Nanobody mutations at a loop and helix site of a bacterial FMN-binding regulator

A valine on a surface loop was the landmark of the site on the target, a bacterial FMN-binding negative transcriptional regulator. The site also took in a tryptophan on a short helical turn and one face of a longer helix. All structures and binding outcomes here were computed, and none was measured.

Target sequence: MHIPKTMKIESRELIHQFIEAFSFGAIISEQLEANHLPFLLQRSEGELGTLYGHFSRANQHLATQDGCTVMVILQGPHSYISPTWYVSSPAVPTWNYAAVHIHGEMKLLPVADTIKILDETVRAYEPELLNTGETLTDEYRDRLVKGVIGFKINITQMLGKQKLGQNRKPADQLGVVNGLKIQSNTDAISLLNYMKKVGVGLGETNS

Starting nanobody sequence: DVQLVESGGGLVQPGGSLRLSCAASESISRIHLMAWYRQGPGEQRELVAVIFINGATYYADSVKGRFTISRDNAKNMVYLLMSNLRPEDTAVYYCNRGERPPWGQGTQVTVSS

Here is the predicted structure of the unmutated complex.
């Protein structure tokens, strides 16, 4: 991934926050096979953290990846940016976006560890589901775990990029903010919310 | 190409007020932004104010609190209300859709001390 210096997500902590916010992604093998699944980050396990996930036992490709190098792509927000939104001219159309790439070594987990990861994944997305036990019963969960294999990825490299118009003049950035507000699609709303959260590309509202 | 004609400039005393007008030859209702610029003697043209299609505004620091930009889509007009004018506001004022040549003739504002 090409990352200009001004677009780099600079810290481990910021990349870890990104992973937790955009935790559904693609795991890609050295054979260029991709699988889409949710990831659970354990920030304190290993030097850069550890990703956990699970896949169907029917996935014959991922079942072969024990000890293999993999890449994970976590896609954040992205939207088209019209040059008509800028005060400056001429300008070209572009996409602004944020994304994280993770490299690491994959290890398949035994059944007991798989059960723990499934519980932790549910707790991250819907903590009340485990507390009541009414919808996701222990018996039903235990049956489902027989159909999946858990894994972990020991993270060896993390690359984060956020292209948010940060190099543009304040008036151009404000034009983008207002352009995104006017668009009626979810991509524009997601990007604007991310820009607000990280405090980048907002024009005179940076204070 | 939308043609833009600036008017309303003139000579005014410090502390005075003027309202500049920008008449557009076509509908401005779908134009994402309209802006006022100014160019003083021997200076580069600089952004003064912007009004976006949703009514949000931007002002250069030198004019905040003194100038108000507005648009009337029904009349295809953009206005710049200038209050508490200072000698440094002396310039030719231009209306445009951003930094998009060609530029109009502008309207001269002179604040005499």
């Amino acid at each position: 991934m090409h990352i200009p210096k001004t677009m780099k997500i600079e810290s481990r902590e910021l990349i870890h926050q990104f992973i937790e916010a955009f935790s559904f992604g693609a795991i890609i093998s050295e054979q260029l096979e991709a699988n889409h699944l949710p990831f659970l980050l354990q920030r304190s396990e290993g030097e850069l953290g550890t990703l956990y996930g699970h896949f169907s036992r029917a996935n014959q490709h991922l079942a072969t990846q024990d000890g293999c190098t993999v890449m994970v792509i976590l896609q954040g927000p992205h939207s088209y940016i019209s040059p008509t939104w800028y005060v400056s001219s001429p300008a070209v159309p572009t996409w602004n976006y944020a994304a994280v790439h993770i490299h690491g070594e994959m290890k398949l987990l035994p059944v007991a560890d798989t059960i723990k990861i499934l519980d932790e994944t549910v707790r991250a997305y819907e903590p009340e589901l485990l507390n009541t036990g009414e919808t996701l019963t222990d018996e039903y969960r235990d049956r489902l775990v027989k159909g999946v294999i858990g894994f972990k990825i020991n993270i060896t490299q993390m690359l984060g990029k956020q292209k948010l118009g940060q190099n543009r003049k304040p008036a151009d950035q404000l034009g983008v903010v207002n352009g995104l507000k006017i668009q009626s699609n979810t991509d524009a709303i997601s990007l604007l919310n991310y820009m607000k959260k990280v405090g980048v590309g907002l024009g005179e509202t940076n204070s | 190409d939308v043609q833009l004609v600036e008017s309303g400039g003139g000579l005014v005393q410090p502390g005075g007020s003027l309202r500049l007008s920008c008449a557009a030859s076509e509908s401005i209702s779908r134009i994402h932004l309209m802006a006022w610029y100014r160019q003083g003697p021997g200076e580069q043209r600089e952004l003064v104010a912007v009004i976006f299609i949703n009514g949000a505004t931007y002002y250069a620091d030198s004019v905040k609190g003194r100038f108000t930009i507005s648009r009337d889509n029904a009349k295809n007009m953009v206005y710049l209300l200038m209050s508490n004018l200072r000698p440094e506001d002396t310039a030719v004022y231009y209306c445009n859709r951003g930094e998009r040549p060609p530029w109009g003739q502008g309207t001269q504002v002179t604040v005499s001390s």

Residues were numbered sequentially along each chain, without an antibody numbering scheme. In the starting model, the nanobody's L33, L47 and V50 gathered around that valine, V87, while H32 in CDR1 rested on the target's T84 and W85. CDR2 laid F52, I53, N54 and Y58 along the target helix spanning P170 to I182. In CDR3, E99 and R100 met the target loop from V87 to S89. This design served as the current lead at the outset.

L33Y, in CDR1, was predicted to weaken binding greatly. The leucine had rested against the target's V87, but the tyrosine variant could not be placed reliably on the target. A bulky ring may have crowded the cluster around the valine, though there were no new contacts to confirm this.

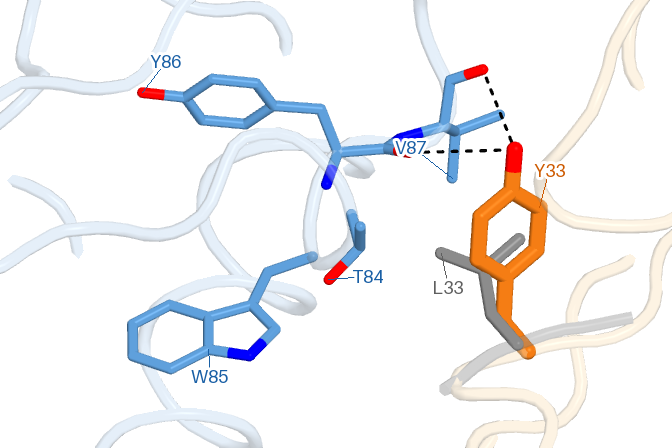
L33Y, with the old side chain in gray, the new one in orange and the target's T84, W85, Y86 and V87 in blue. Each close-up shows one of several predicted models, with close polar atoms joined by dashes; the text counts only contacts that most of the models share.

Weaker binding was predicted for Y58I, in CDR2. Tyrosine had covered P170, A171 and L174 at the start of the target helix, whereas isoleucine missed P170. The nanobody's E99 also lost touch with the target's S88. A short, branched side chain probably covered this surface less well than a flat ring.

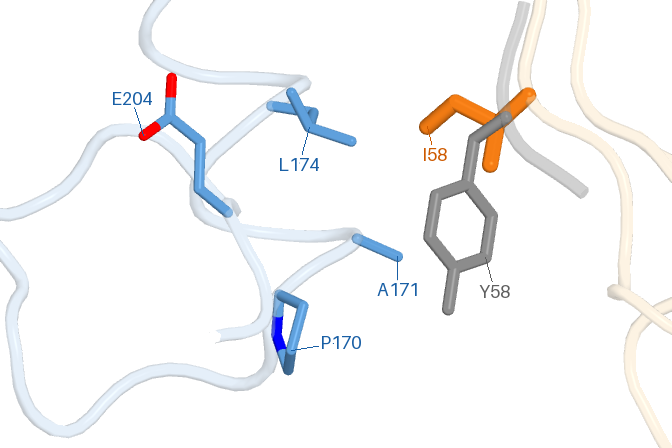
Y58I beside the target's P170, A171, L174 and E204.

V50P, at the start of CDR2, was predicted to weaken binding by a large margin. Proline touched the target's V87 just as valine had, so the contacts did not explain the loss. Proline lacks a backbone NH and restricts the chain's angles, which may have disturbed the strand supporting CDR2.

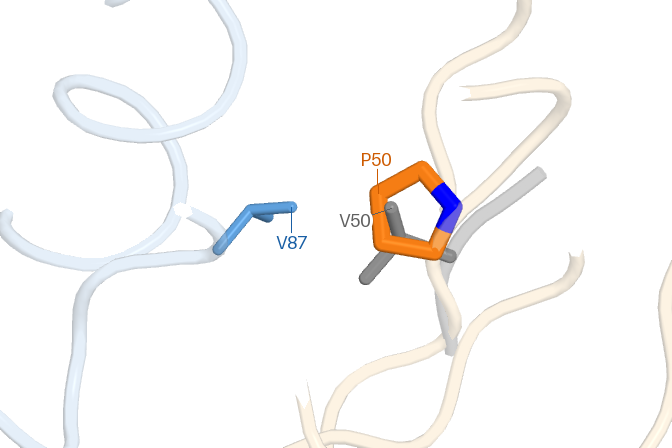
V50P next to the target's V87.

F52Y, also in CDR2, was predicted to strengthen binding. The ring stayed against the target's L174, G175 and N178, and the new hydroxyl formed a hydrogen bond to the target backbone at A171. Adding a polar anchor while keeping the ring's packing was the likely benefit, even though the nanobody's E99 lost its contact with the target's S88. This variant became the current lead.

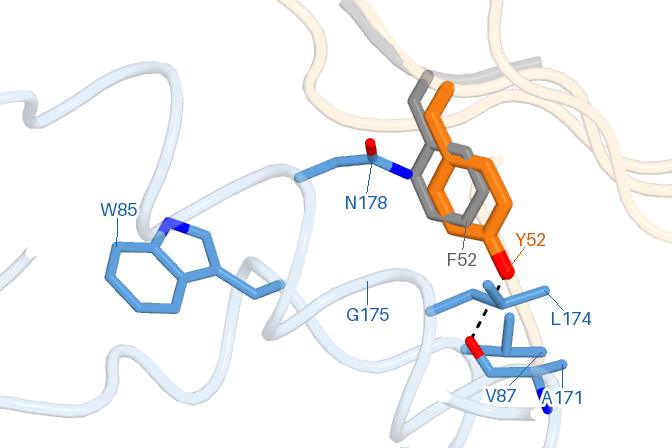
F52Y among the target's W85, V87, A171, L174, G175 and N178.

Adding Y58F to the F52Y lead left predicted binding about the same. Phenylalanine remained on the target's P170 and A171 but no longer reached L174. The hydroxyl at this position appeared to contribute little, and the current lead kept Y58.

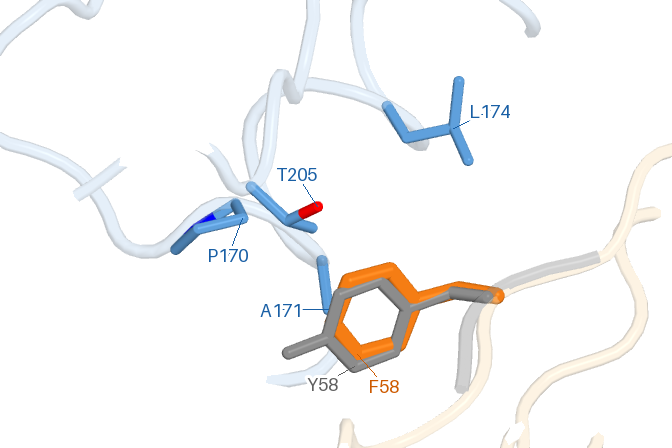
Y58F with the target's P170, A171, L174 and T205.

With Y58T, binding was predicted to weaken sharply. Threonine touched only L174 of the target, leaving P170 and A171 uncovered, and the nanobody's framework residue L47 parted from the target's V87. A small polar side chain seemed a poor substitute for the ring's broad surface.

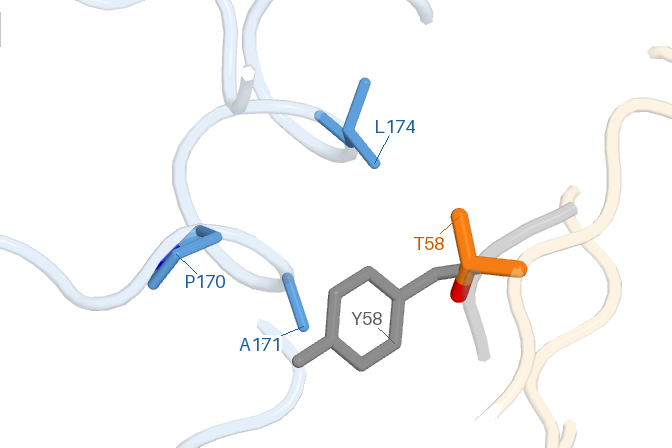
Y58T near the target's P170, A171 and L174.

In CDR3, E99Y was predicted to weaken binding. Glutamate had made a salt bridge with the target's K169 and a main-chain hydrogen bond with the backbone of V87. Tyrosine gave these up, lying against the target's S88 and S89 and making a backbone hydrogen bond to S89. The nanobody's Y37 gained a hydrogen bond to the V87 backbone, while its R100 lost contact with S89. The new arrangement apparently did not make up for the old one.

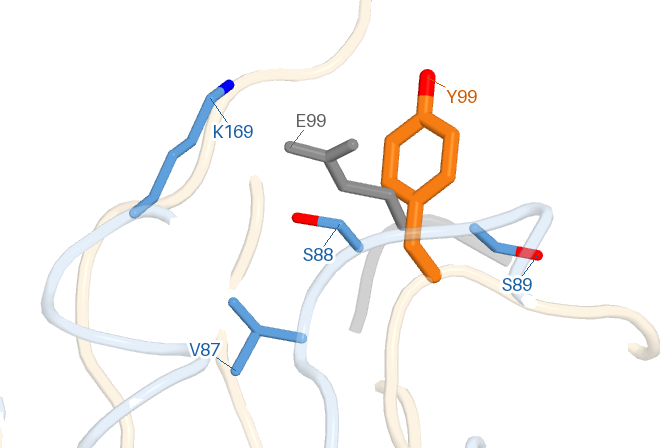
E99Y alongside the target's V87, S88, S89 and K169.

In CDR1, H32F was predicted to strengthen binding. In the current lead, histidine had touched the target's W85 and formed a hydrogen bond to the backbone of G175. Phenylalanine lost that bond but settled against W85, G175, N178 and G179, while the nanobody's Y52 ceased to touch N178. Glycines leave a shallow hollow on a helix, and a nonpolar ring plausibly suited the space between this hollow and the tryptophan. F52Y+H32F became the current lead.

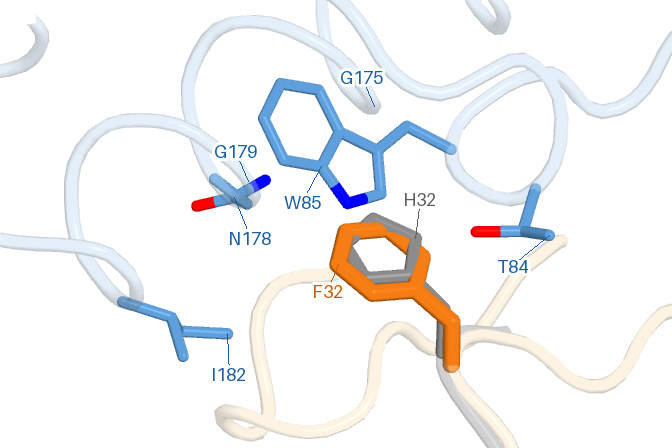
H32F among the target's T84, W85, G175, N178, G179 and I182.

Y58F, now made on F52Y+H32F, again brought no appreciable change in predicted binding. Here tyrosine touched the target's P170 and A171, and phenylalanine added L174. Since this mutation had both lost and gained the L174 contact without effect, that contact seemed unimportant for the ring. Y58 was retained.

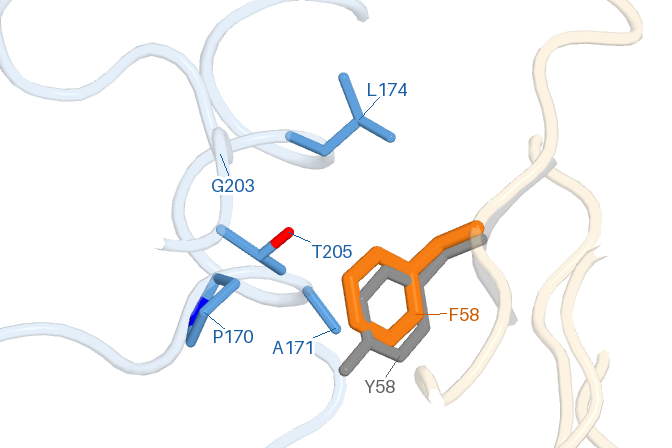
Y58F with the target's P170, A171, L174, G203 and T205.

Much weaker binding was predicted for V50E. Valine had made a nonpolar contact with the target's V87, and the glutamate variant yielded no dependable model of the complex. Burying a charge in this hydrophobic cluster would probably have been costly, although no modelled contacts could show it.

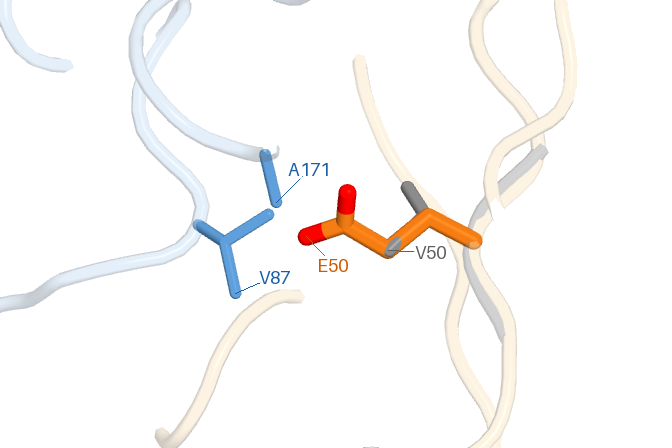
V50E laid onto the earlier design's pose, with the target's V87 and A171.

E99Y, repeated on the current lead, was predicted to weaken binding severely. Tyrosine lost the main-chain hydrogen bond with the target's V87 and touched only S88, and the nanobody's R100 again left the target's S89. Elsewhere, the nanobody's F32 reached the target's I182, its Y58 reached L174, and its Y37 bonded to the V87 backbone. E99 had no salt bridge in this lead, so the disrupted backbone pairing and lost R100 contact offered a better explanation for both E99Y results than charge alone.

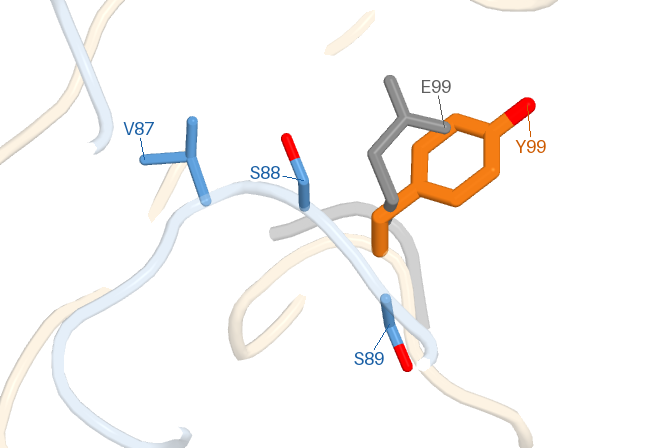
E99Y beside the target's V87, S88 and S89.

Y58E was predicted to weaken binding greatly. Glutamate traded the target's P170 and A171 for L174, and the nanobody's L47 and V50 both came away from the target's V87. The nanobody's F32 lost G175 and gained I182 on the target helix, and its Y52 regained N178. A charged group on this nonpolar patch may have shifted the wider interface.

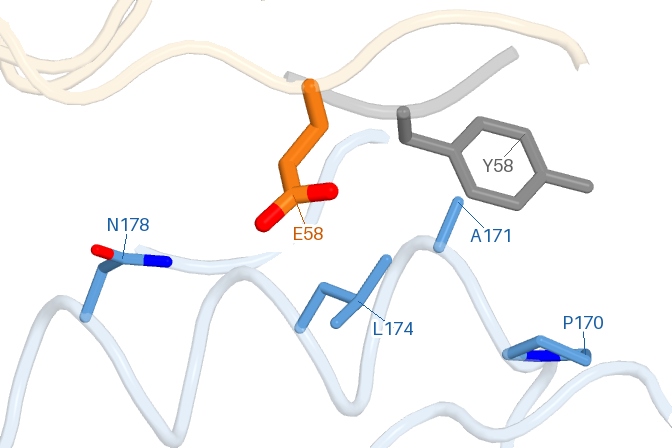
Y58E near the target's P170, A171, L174 and N178.

For F32W, the prediction was weaker binding. Tryptophan kept the target's W85 and G179 and picked up T84 and I182, but it lost G175 and N178. The larger ring probably could not sit against the helix where phenylalanine had.

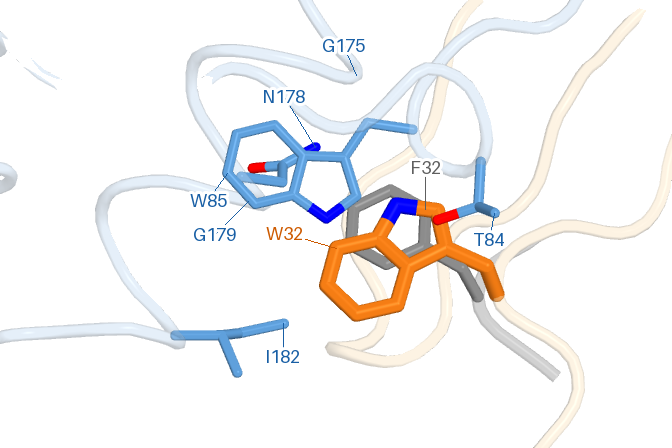
F32W with the target's T84, W85, G175, N178, G179 and I182.

F32L was predicted to weaken binding by a wide margin. Leucine lost all of phenylalanine's contacts and touched only the target's T84. The nanobody's N54 also lost the target's I182, while its Y52 regained N178. Hydrophobicity alone seemed insufficient at position 32, where the ring's shape and reach likely mattered.

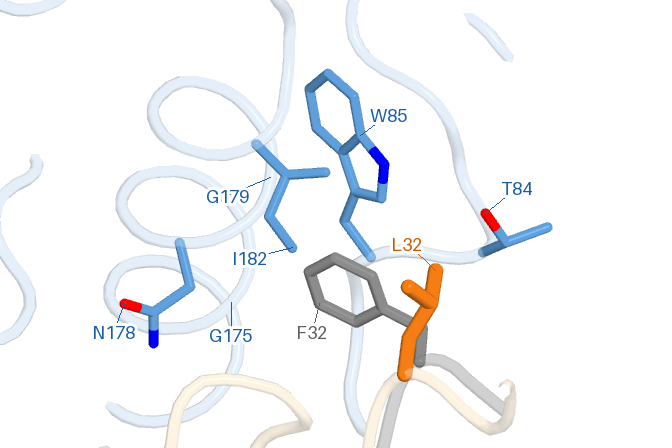
F32L with the target's T84, W85, G175, N178, G179 and I182.

Y58M was predicted to weaken binding. Methionine kept the target's P170 and A171 and added L174, so lost contacts could not account for the result. Taken with the other mutations at position 58, it suggested that a rigid aromatic face suited this patch better than an aliphatic or polar side chain.

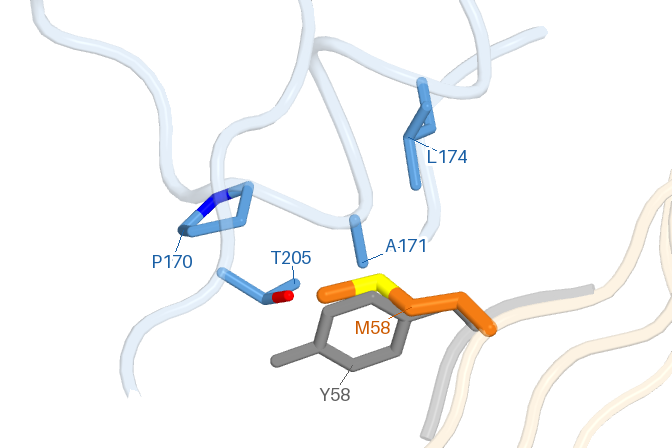
Y58M beside the target's P170, A171, L174 and T205.

The best design overall was F52Y+H32F. It was predicted to bind far more strongly than the starting nanobody, and its interface was modelled with confidence.

Final nanobody sequence: DVQLVESGGGLVQPGGSLRLSCAASESISRIFLMAWYRQGPGEQRELVAVIYINGATYYADSVKGRFTISRDNAKNMVYLLMSNLRPEDTAVYYCNRGERPPWGQGTQVTVSS

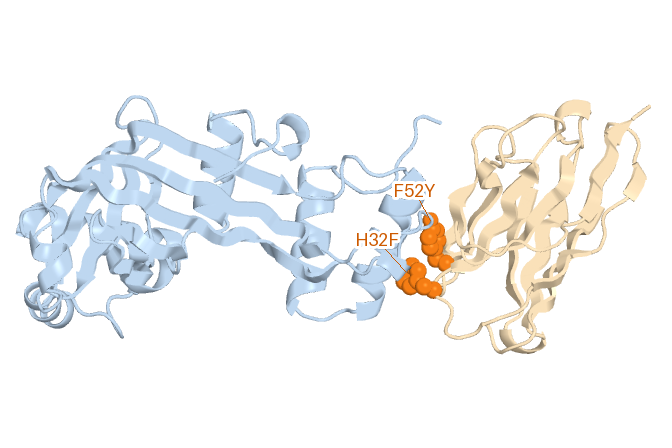
The whole final complex, with the target in pale blue, the nanobody in pale orange and the side chains changed by F52Y+H32F as orange spheres.

Against this target, the predictions favored aromatic rings along the helix, each matched to its own patch. Nanobody position 32 did best with phenylalanine, lying between the target's W85 and the G175 and G179 hollow. Position 52 did better with tyrosine than phenylalanine, its hydroxyl reaching the target backbone at A171. Position 58 accepted either tyrosine or phenylalanine over the target's P170 and A171. The nanobody's I53 and N54 covered the helix around N178 and I182, but were never varied.

At the target loop, the predictions favored keeping the nanobody's aliphatic L33 and V50 around V87, beside the untested L47. They also favored E99 paired with the V87 backbone, with its neighbor R100 resting on the target's S89 and bonded to the backbone of Y86. The changes they disfavored in the nanobody were tyrosine at 33 or 99, proline or glutamate at 50, tryptophan or leucine in place of F32, and every nonaromatic side chain tried at 58.